The binder, an antibody Fv, covered a mostly helical surface of an ORF6C domain-containing protein from an unclassified Clostridium. On this surface, lysine and arginine side chains lay among aromatic rings and a few acidic groups.

Target sequence: MSLIREAVEEIYSHIKRKTFKIFGEIRTAAYVKFCRDVQFDIDSQIKREYGVSSFWEFETEDLADVHDFIDCYTLTRYLDEKIRKEK

Starting Fv: VH: QVQLQQSGPEDVKPGASVKISCKASGYNESILYNEDNWVKQSPGKGLEWLAHIDDDVFPEYNPSLKSRATLTVDKSSSTVYLELRSLTSEDSSVYYCARNVSPNTHDQKVYWGQGTTVTVSS VL: DIVMTQTPSSLPVSLGDQASISCRSSQSNPEDIIGIVIEWYLQKPGQSPKLLIYKVSNRSSGVPDRFSGSGSGTDFTLKISRVEAEDLGIYYCFQESPDGSTFGAGTKLELK

The two are predicted to dock like this:
């Protein structure tokens, strides 16, 4: 059973909020430059972790795990180094 | 192929308020990483940035609006609203919504609404 | 507030000319990264603006390769290698910053 549109949109909304938190909940210059890189990294890691190519492939019982995965995301070493260099 | 449809023209008197809608359609899931902007253009003049909003981030406004504007989002209808209050003749302009979208890490696109003309006359 | 000073305000050209448009940010420090998020737009009469260049130098898909952006720090340039009739219109630079976003005043690219 596919997720309803609302549930898929909430996964994306969570990724956006998580990204903002990673930058300290302030629209910093680093956020302006790198927010998309972080969002796509979270997006890609979810898809790899659960073996899906689209969030529409998730079932209702997967949602809690996906949201927990987002909450536990931390920057890769590569992104962390790039972001810190943009002081 | 995101399409932005704005509400129709407004003719109002000084001191009135208007609420302009911007409805987005044609999404796929990767287009949901986006930022909505509002832009004003007075007749014969350049572009002026007014405000932006991400769905889950507080809106930011150009100080020139002097707290006369409010952005709201209706997620169920994929519609963003700009409300402008206490209008004067200086607010007579075309108002655009624009959605900045990154389909992947190697591209960026901006989709524009058709514009909404607001005319403030006594 | 960040001011984007765009020059010239009017740029008369002949078709086939090279054109160059400058945009300078009131922020002076490249480590603020405000100048890294520079976009260039073209607005033709009666139309909504169209994105040409994002992140200083990247062409949006579908934009011809005669358009190029460059710059660093506070100084940014849009170049058109050979102006075509479809390139005529008003060009705007746009800067995104932590305090909000700002357009330059525009440059009208027009025939001599």

All structures and outcomes here came from prediction, and none was measured. Binder residues carry H: for the heavy chain or L: for the light chain and are numbered sequentially along each, while target residues have no prefix. Each mutant was compared with the reference, the best design up to that point, which at first was the starting Fv.

The first mutant carried H:Ser102Tyr in CDR-H3, where the serine had hydrogen-bonded to Arg36 and rested against both Arg36 and Phe40. It was superior by the score and became the reference. The tyrosine kept the packing without the hydrogen bond, and its ring probably offered a broader face to the flat arginine and phenylalanine groups. Elsewhere, H:Glu35 moved its salt bridge from Arg27 to Arg36, L:Lys55 paired with Asp37, and H:Glu29 hydrogen-bonded to Trp56, while H:Tyr33 lost touch with Arg36 and H:His52 with Arg27.

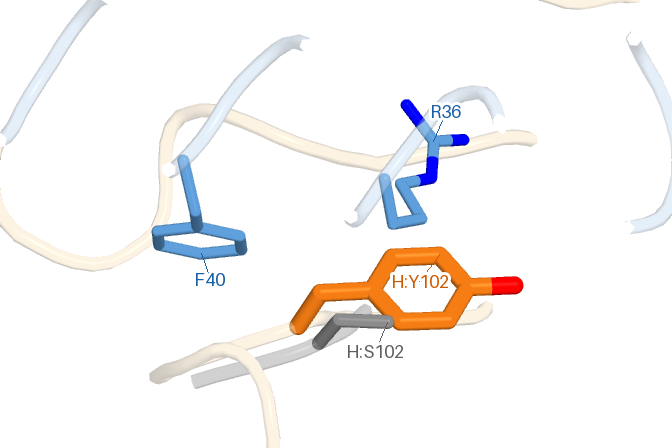
H:Ser102Tyr beside Arg36 and Phe40, with the old side chain in gray, the new one in orange and target residues in blue. In every panel, a dashed line is a polar contact in that particular model; the text counts only contacts that most of the models share.

H:Tyr33Phe removed a hydroxyl from a CDR-H1 ring that had sat among Tyr12, Ile15, Lys16, Gln39, Phe40 and Asp43, hydrogen-bonding to Asp43. By the model, this mutant was more likely to bind, and the substitution was carried forward. Phenylalanine kept the same neighbors, which suggested that the ring did the work and that the hydrogen bond had not repaid the cost of burying a polar group. The loop's other contacts shifted: H:Ser30 bonded to Arg5 and H:Ile31 met Arg5 and Val8, while H:Glu29 left Trp56 and H:Leu32 left Tyr12.

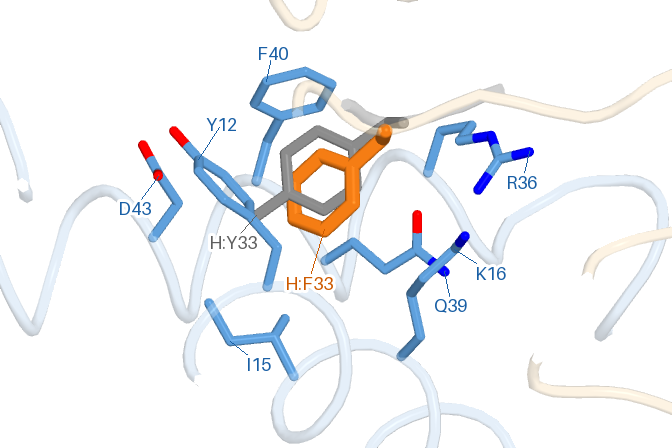
H:Tyr33Phe among Tyr12, Ile15, Lys16, Arg36, Gln39, Phe40 and Asp43.

In the same loop, H:Ser30Gly replaced the serine that hydrogen-bonded to Arg5. The score was about level, so the reference stayed. Glycine made no lasting contact with the target, which implied that the bond had contributed little.

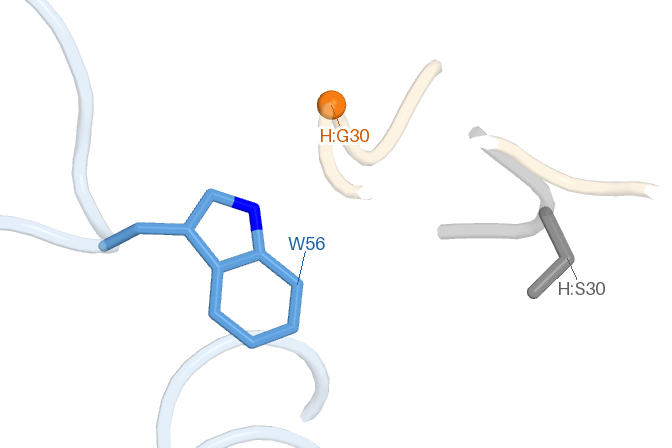
H:Ser30Gly near Trp56, with the old binder laid onto the new pose.

H:Asp56Val altered a CDR-H2 aspartate that had lain against Ser13, Lys16 and Arg17, with a hydrogen bond to the serine and salt bridges to the basic residues. It was expected neither to help nor to hurt, and was not kept. Valine touched Lys16 and Arg17 without the polar bonds. New packing of H:Leu32 against Glu9 and Tyr12, and of H:Val57 against Tyr31, may have compensated, although H:Ser30 and H:Ile31 lost their contacts around Arg5 and Val8.

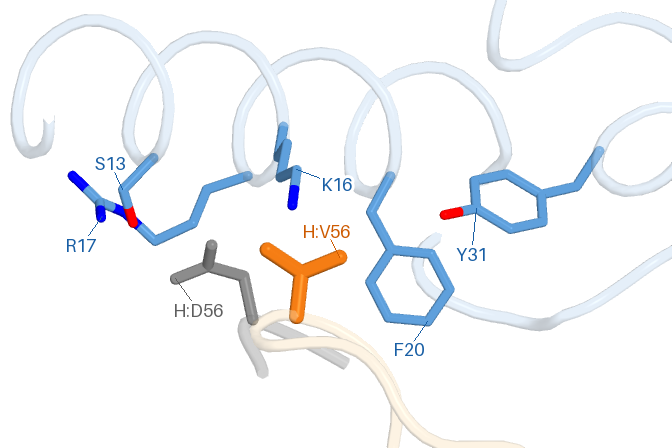
H:Asp56Val with Ser13, Lys16, Arg17, Phe20 and Tyr31.

L:Val37Leu lengthened a CDR-L1 side chain that had only grazed the target's Val32. The model found the mutant about as likely to bind as the reference, which was retained. Leucine settled against Val32 and H:Tyr27 reached Arg5, but these additions were apparently too minor to matter.

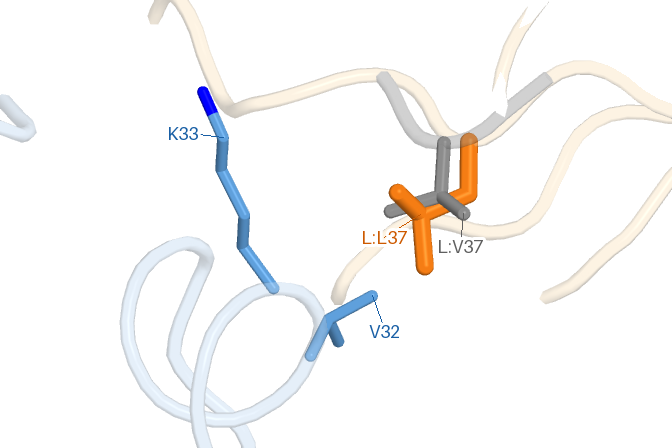
L:Val37Leu next to Val32 and Lys33.

H:Glu35Asp shortened the CDR-H1 acid that formed a salt bridge with Arg36. This substitution was expected to help, and the mutant became the reference. Aspartate preserved the bridge, while hydrogen bonds from H:Ser30 to Arg5 and from the L:Ser97 backbone to Arg27 disappeared. The contacts alone did not explain the gain, though a shorter, less flexible side chain might have held the charge in place at lower cost.

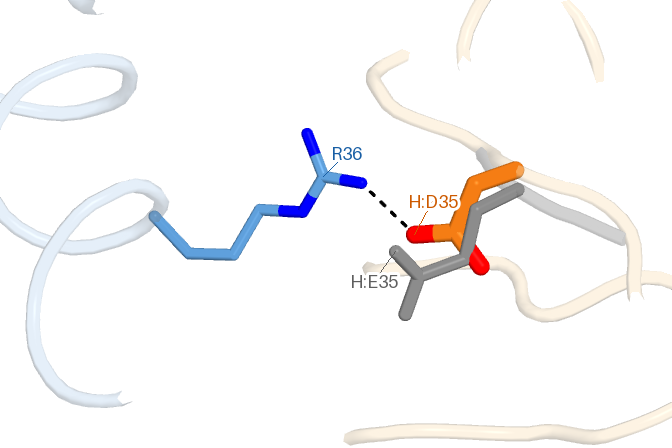
H:Glu35Asp beside Arg36.

L:Ile33Asp put a charge at a CDR-L1 position that had no persistent contact with the target. The mutant was inferior by the score and was dropped. Aspartate found no partner either, and packing was lost in the heavy chain, between H:Ile31 and Arg5 and between H:Asp54 and Lys16. The effect was presumably indirect, perhaps because isoleucine had supported the shape of its own loop.

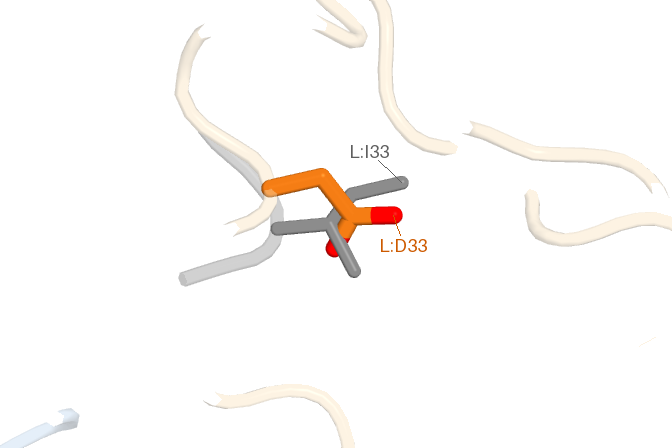
L:Ile33Asp, with no target residue close enough to be drawn.

H:Phe58Ile exchanged a CDR-H2 ring that did not steadily engage the target for a branched aliphatic group. Predicted binding was essentially unchanged, and phenylalanine stayed. Isoleucine made no steady contact either, so the interface seemed not to depend on this ring.

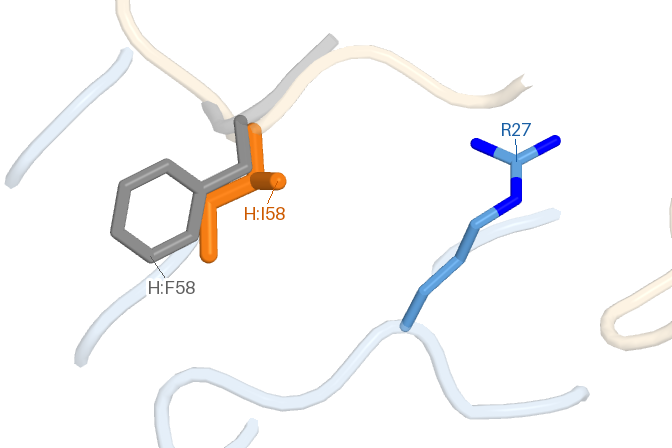
H:Phe58Ile near Arg27.

In CDR-H3, H:Asn104Gly removed a side chain at a position that brushed Phe40. By the score the mutant was comparable to the reference and did not replace it. Glycine was just as marginal to Phe40, and H:Ile31 lost its contact with Arg5. The amide had probably added little.

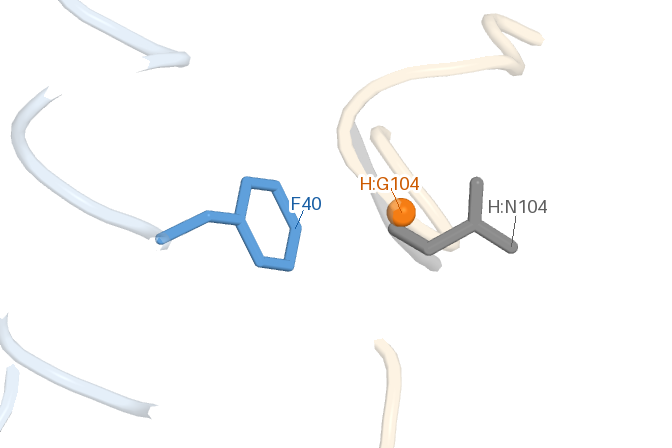
H:Asn104Gly near Phe40.

H:Tyr102Met put a flexible chain in place of the ring lying against Arg36 and Phe40. By the model, this mutant was far less likely to bind, and tyrosine was retained. Methionine reached the same residues and L:Pro98 gained Val32, but H:Phe33 parted from Phe40. Hydrophobic contact alone seemed insufficient here, and the rigid ring may also have organized the packing around Phe40.

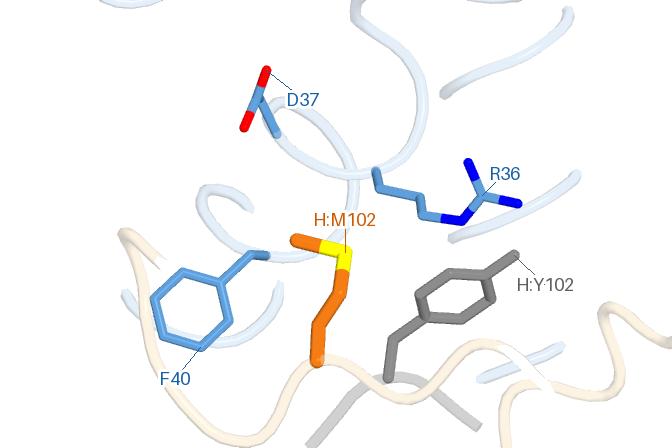
H:Tyr102Met with Arg36, Asp37 and Phe40.

One position along, H:Pro103Phe replaced a proline that made only glancing contact with Phe40. The score hardly moved, and the reference stood. The phenylalanine came into no fuller contact, so this position was probably poorly placed to use a large side chain.

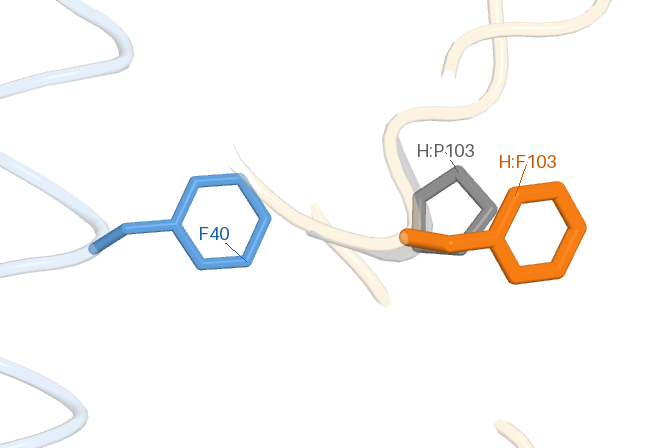
H:Pro103Phe near Phe40.

H:Asp54His changed the CDR-H2 aspartate that leaned on Lys16 and formed salt bridges with Lys16 and Arg36. It was expected to hurt greatly and was discarded. Histidine made neither bridge, instead touching and hydrogen-bonding to Tyr31, and H:Ile31 came away from Arg5, Tyr12 and Trp56. Backbone bonds from H:Leu32 to Lys16 and H:Asn34 to Arg36 appeared, along with a bridge from H:Asp55 to Arg36, but apparently could not replace a carboxylate placed between the basic side chains.

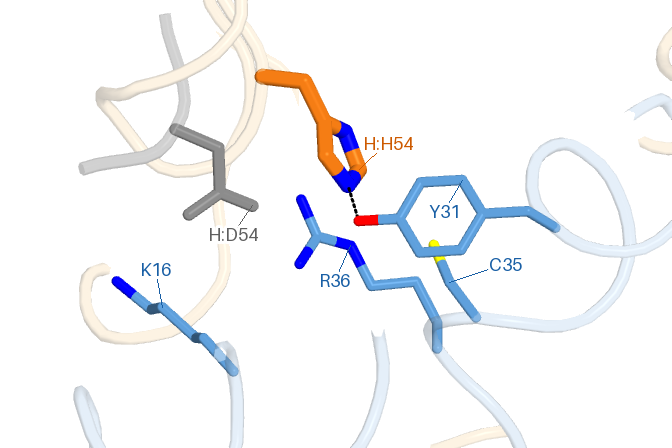
H:Asp54His with Lys16, Tyr31, Cys35 and Arg36.

H:Tyr102Pro returned to the tyrosine that covered Arg36 and Phe40. The mutant was far inferior by the score, leaving the reference as it was. Proline touched Phe40 but not Arg36, and H:Ile31 lost Arg5, Tyr12 and Trp56, with H:Glu29 meeting Trp56 instead. Proline may have constrained the backbone, but the simplest inference was that, like serine and methionine, it lacked the aromatic face this site favored.

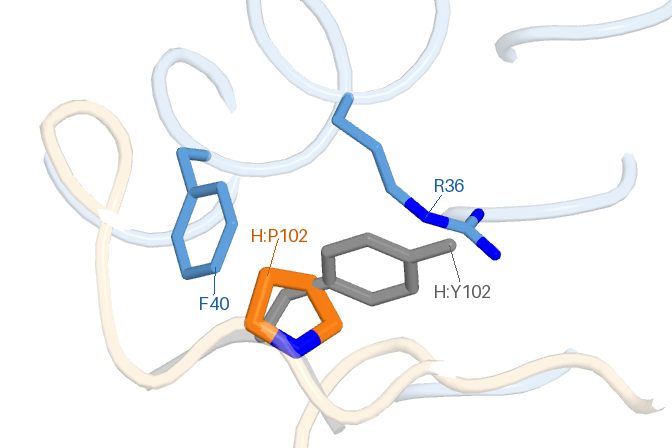
H:Tyr102Pro beside Arg36 and Phe40.

H:Asp54Trp placed an indole where the aspartate had bridged Lys16 and Arg36. The model made this mutant much less likely to bind, and it was set aside. No reliable pose emerged, so its contacts could not be read. As with histidine, losing the negative charge and adding bulk were plausible causes, and the two could not be separated.

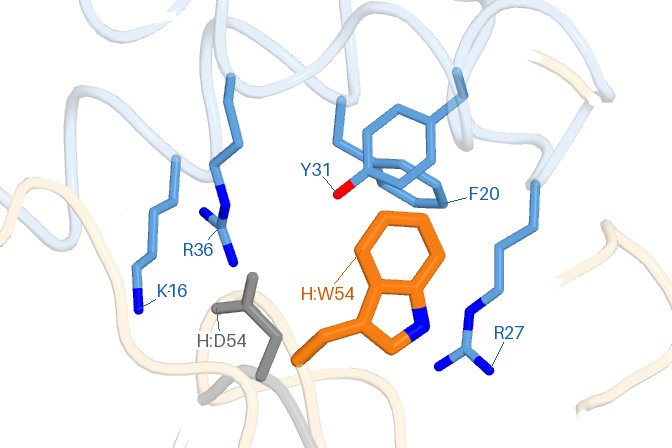
H:Asp54Trp laid onto the earlier design's pose, with Lys16, Phe20, Arg27, Tyr31 and Arg36.

H:Asp55Gln neutralized the adjacent acid, which had hydrogen-bonded to Ser13. Little effect on binding was expected, and the substitution was not adopted. Glutamine only skimmed Lys16, while H:Asp56 gained a salt bridge to that lysine. This may have offset the lost hydrogen bond and the lost packing of H:Asp54 against Lys16 and of H:Ile31 against Arg5 and Tyr12.

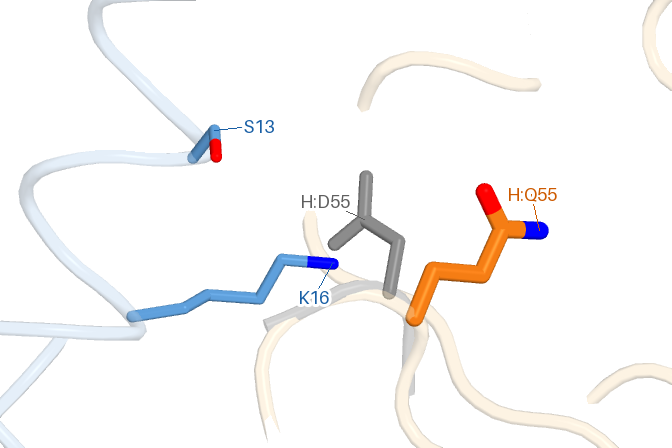
H:Asp55Gln with Ser13 and Lys16.

H:Tyr27Arg introduced a positive charge in CDR-H1, where the tyrosine had rested on Arg5. The mutant roughly tied with the reference by the score and was not kept. The new arginine held no stable contact, as might be expected near a like charge. H:Ser30 regained its bond to Arg5 and H:Asp54 lost its packing against Lys16. The tyrosine's contact appeared dispensable.

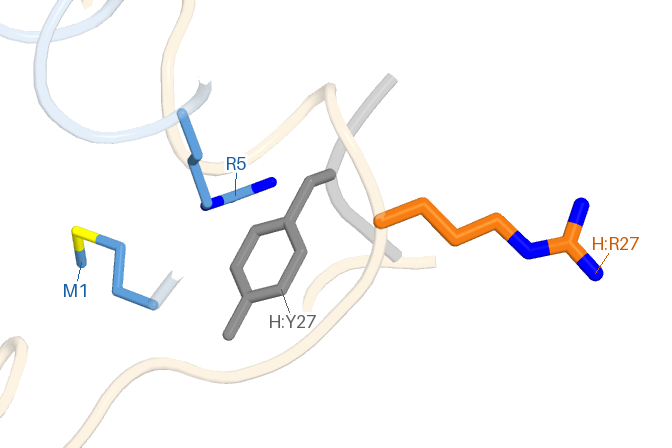
H:Tyr27Arg near Met1 and Arg5.

L:Ile34Val trimmed a CDR-L1 residue that touched Ala29 and Lys87. By the model, binding was about as likely as before, and isoleucine remained. Valine lay against Glu86 instead, which looked like a trade between peripheral contacts of similar worth.

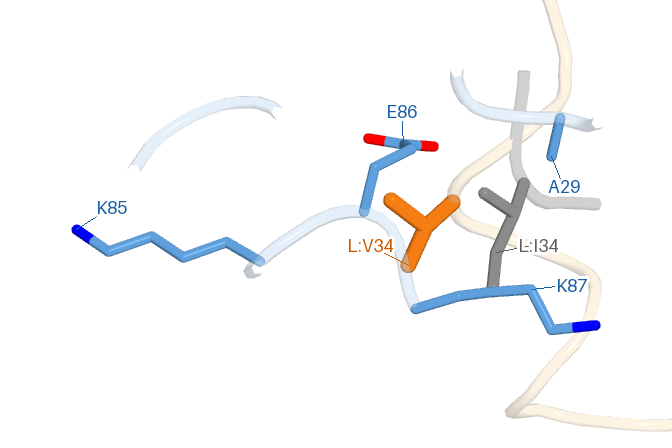
L:Ile34Val with Ala29, Lys85, Glu86 and Lys87.

The best design overall combined H:Ser102Tyr, H:Tyr33Phe and H:Glu35Asp. It was far superior to the starting Fv by the score, although its interface was predicted with only moderate confidence.

Final Fv: VH: QVQLQQSGPEDVKPGASVKISCKASGYNESILFNDDNWVKQSPGKGLEWLAHIDDDVFPEYNPSLKSRATLTVDKSSSTVYLELRSLTSEDSSVYYCARNVYPNTHDQKVYWGQGTTVTVSS VL: DIVMTQTPSSLPVSLGDQASISCRSSQSNPEDIIGIVIEWYLQKPGQSPKLLIYKVSNRSSGVPDRFSGSGSGTDFTLKISRVEAEDLGIYYCFQESPDGSTFGAGTKLELK

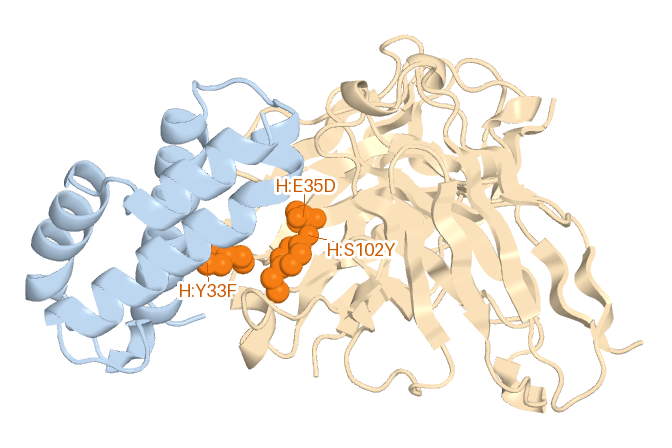
The whole final complex, with the target in pale blue, the binder in pale orange and the side chains that differ from the start as orange spheres.

Taken together, the predictions favored a binder that met this surface with aromatic rings and short acids from the heavy chain. At H:33, phenylalanine was preferred to tyrosine in the site lined by Tyr12, Ile15, Lys16, Arg36, Gln39, Phe40 and Asp43. At H:102, tyrosine against Arg36 and Phe40 was preferred to serine, and strongly preferred to methionine or proline. The target's basic side chains were best served by aspartate at H:54, bridging Lys16 and Arg36, and by aspartate rather than glutamate at H:35, paired with Arg36.

Around this core, H:Ile31 lay against the patch containing Val8, Tyr12 and Trp56, H:Val57 against Phe20 and H:Thr105 against Phe40, while H:Glu60 paired with Arg27. None of these was substituted, so their preferences remained unknown. The single substitutions tried at H:27, H:30, H:55, H:56, H:58, H:103, H:104, L:34 and L:37 were tolerated without predicted benefit. What the predictions argued against was a bulky, uncharged ring at H:54, loss of the aromatic ring at H:102, and aspartate in place of the hydrophobic L:Ile33, even though that residue made no steady contact with the target.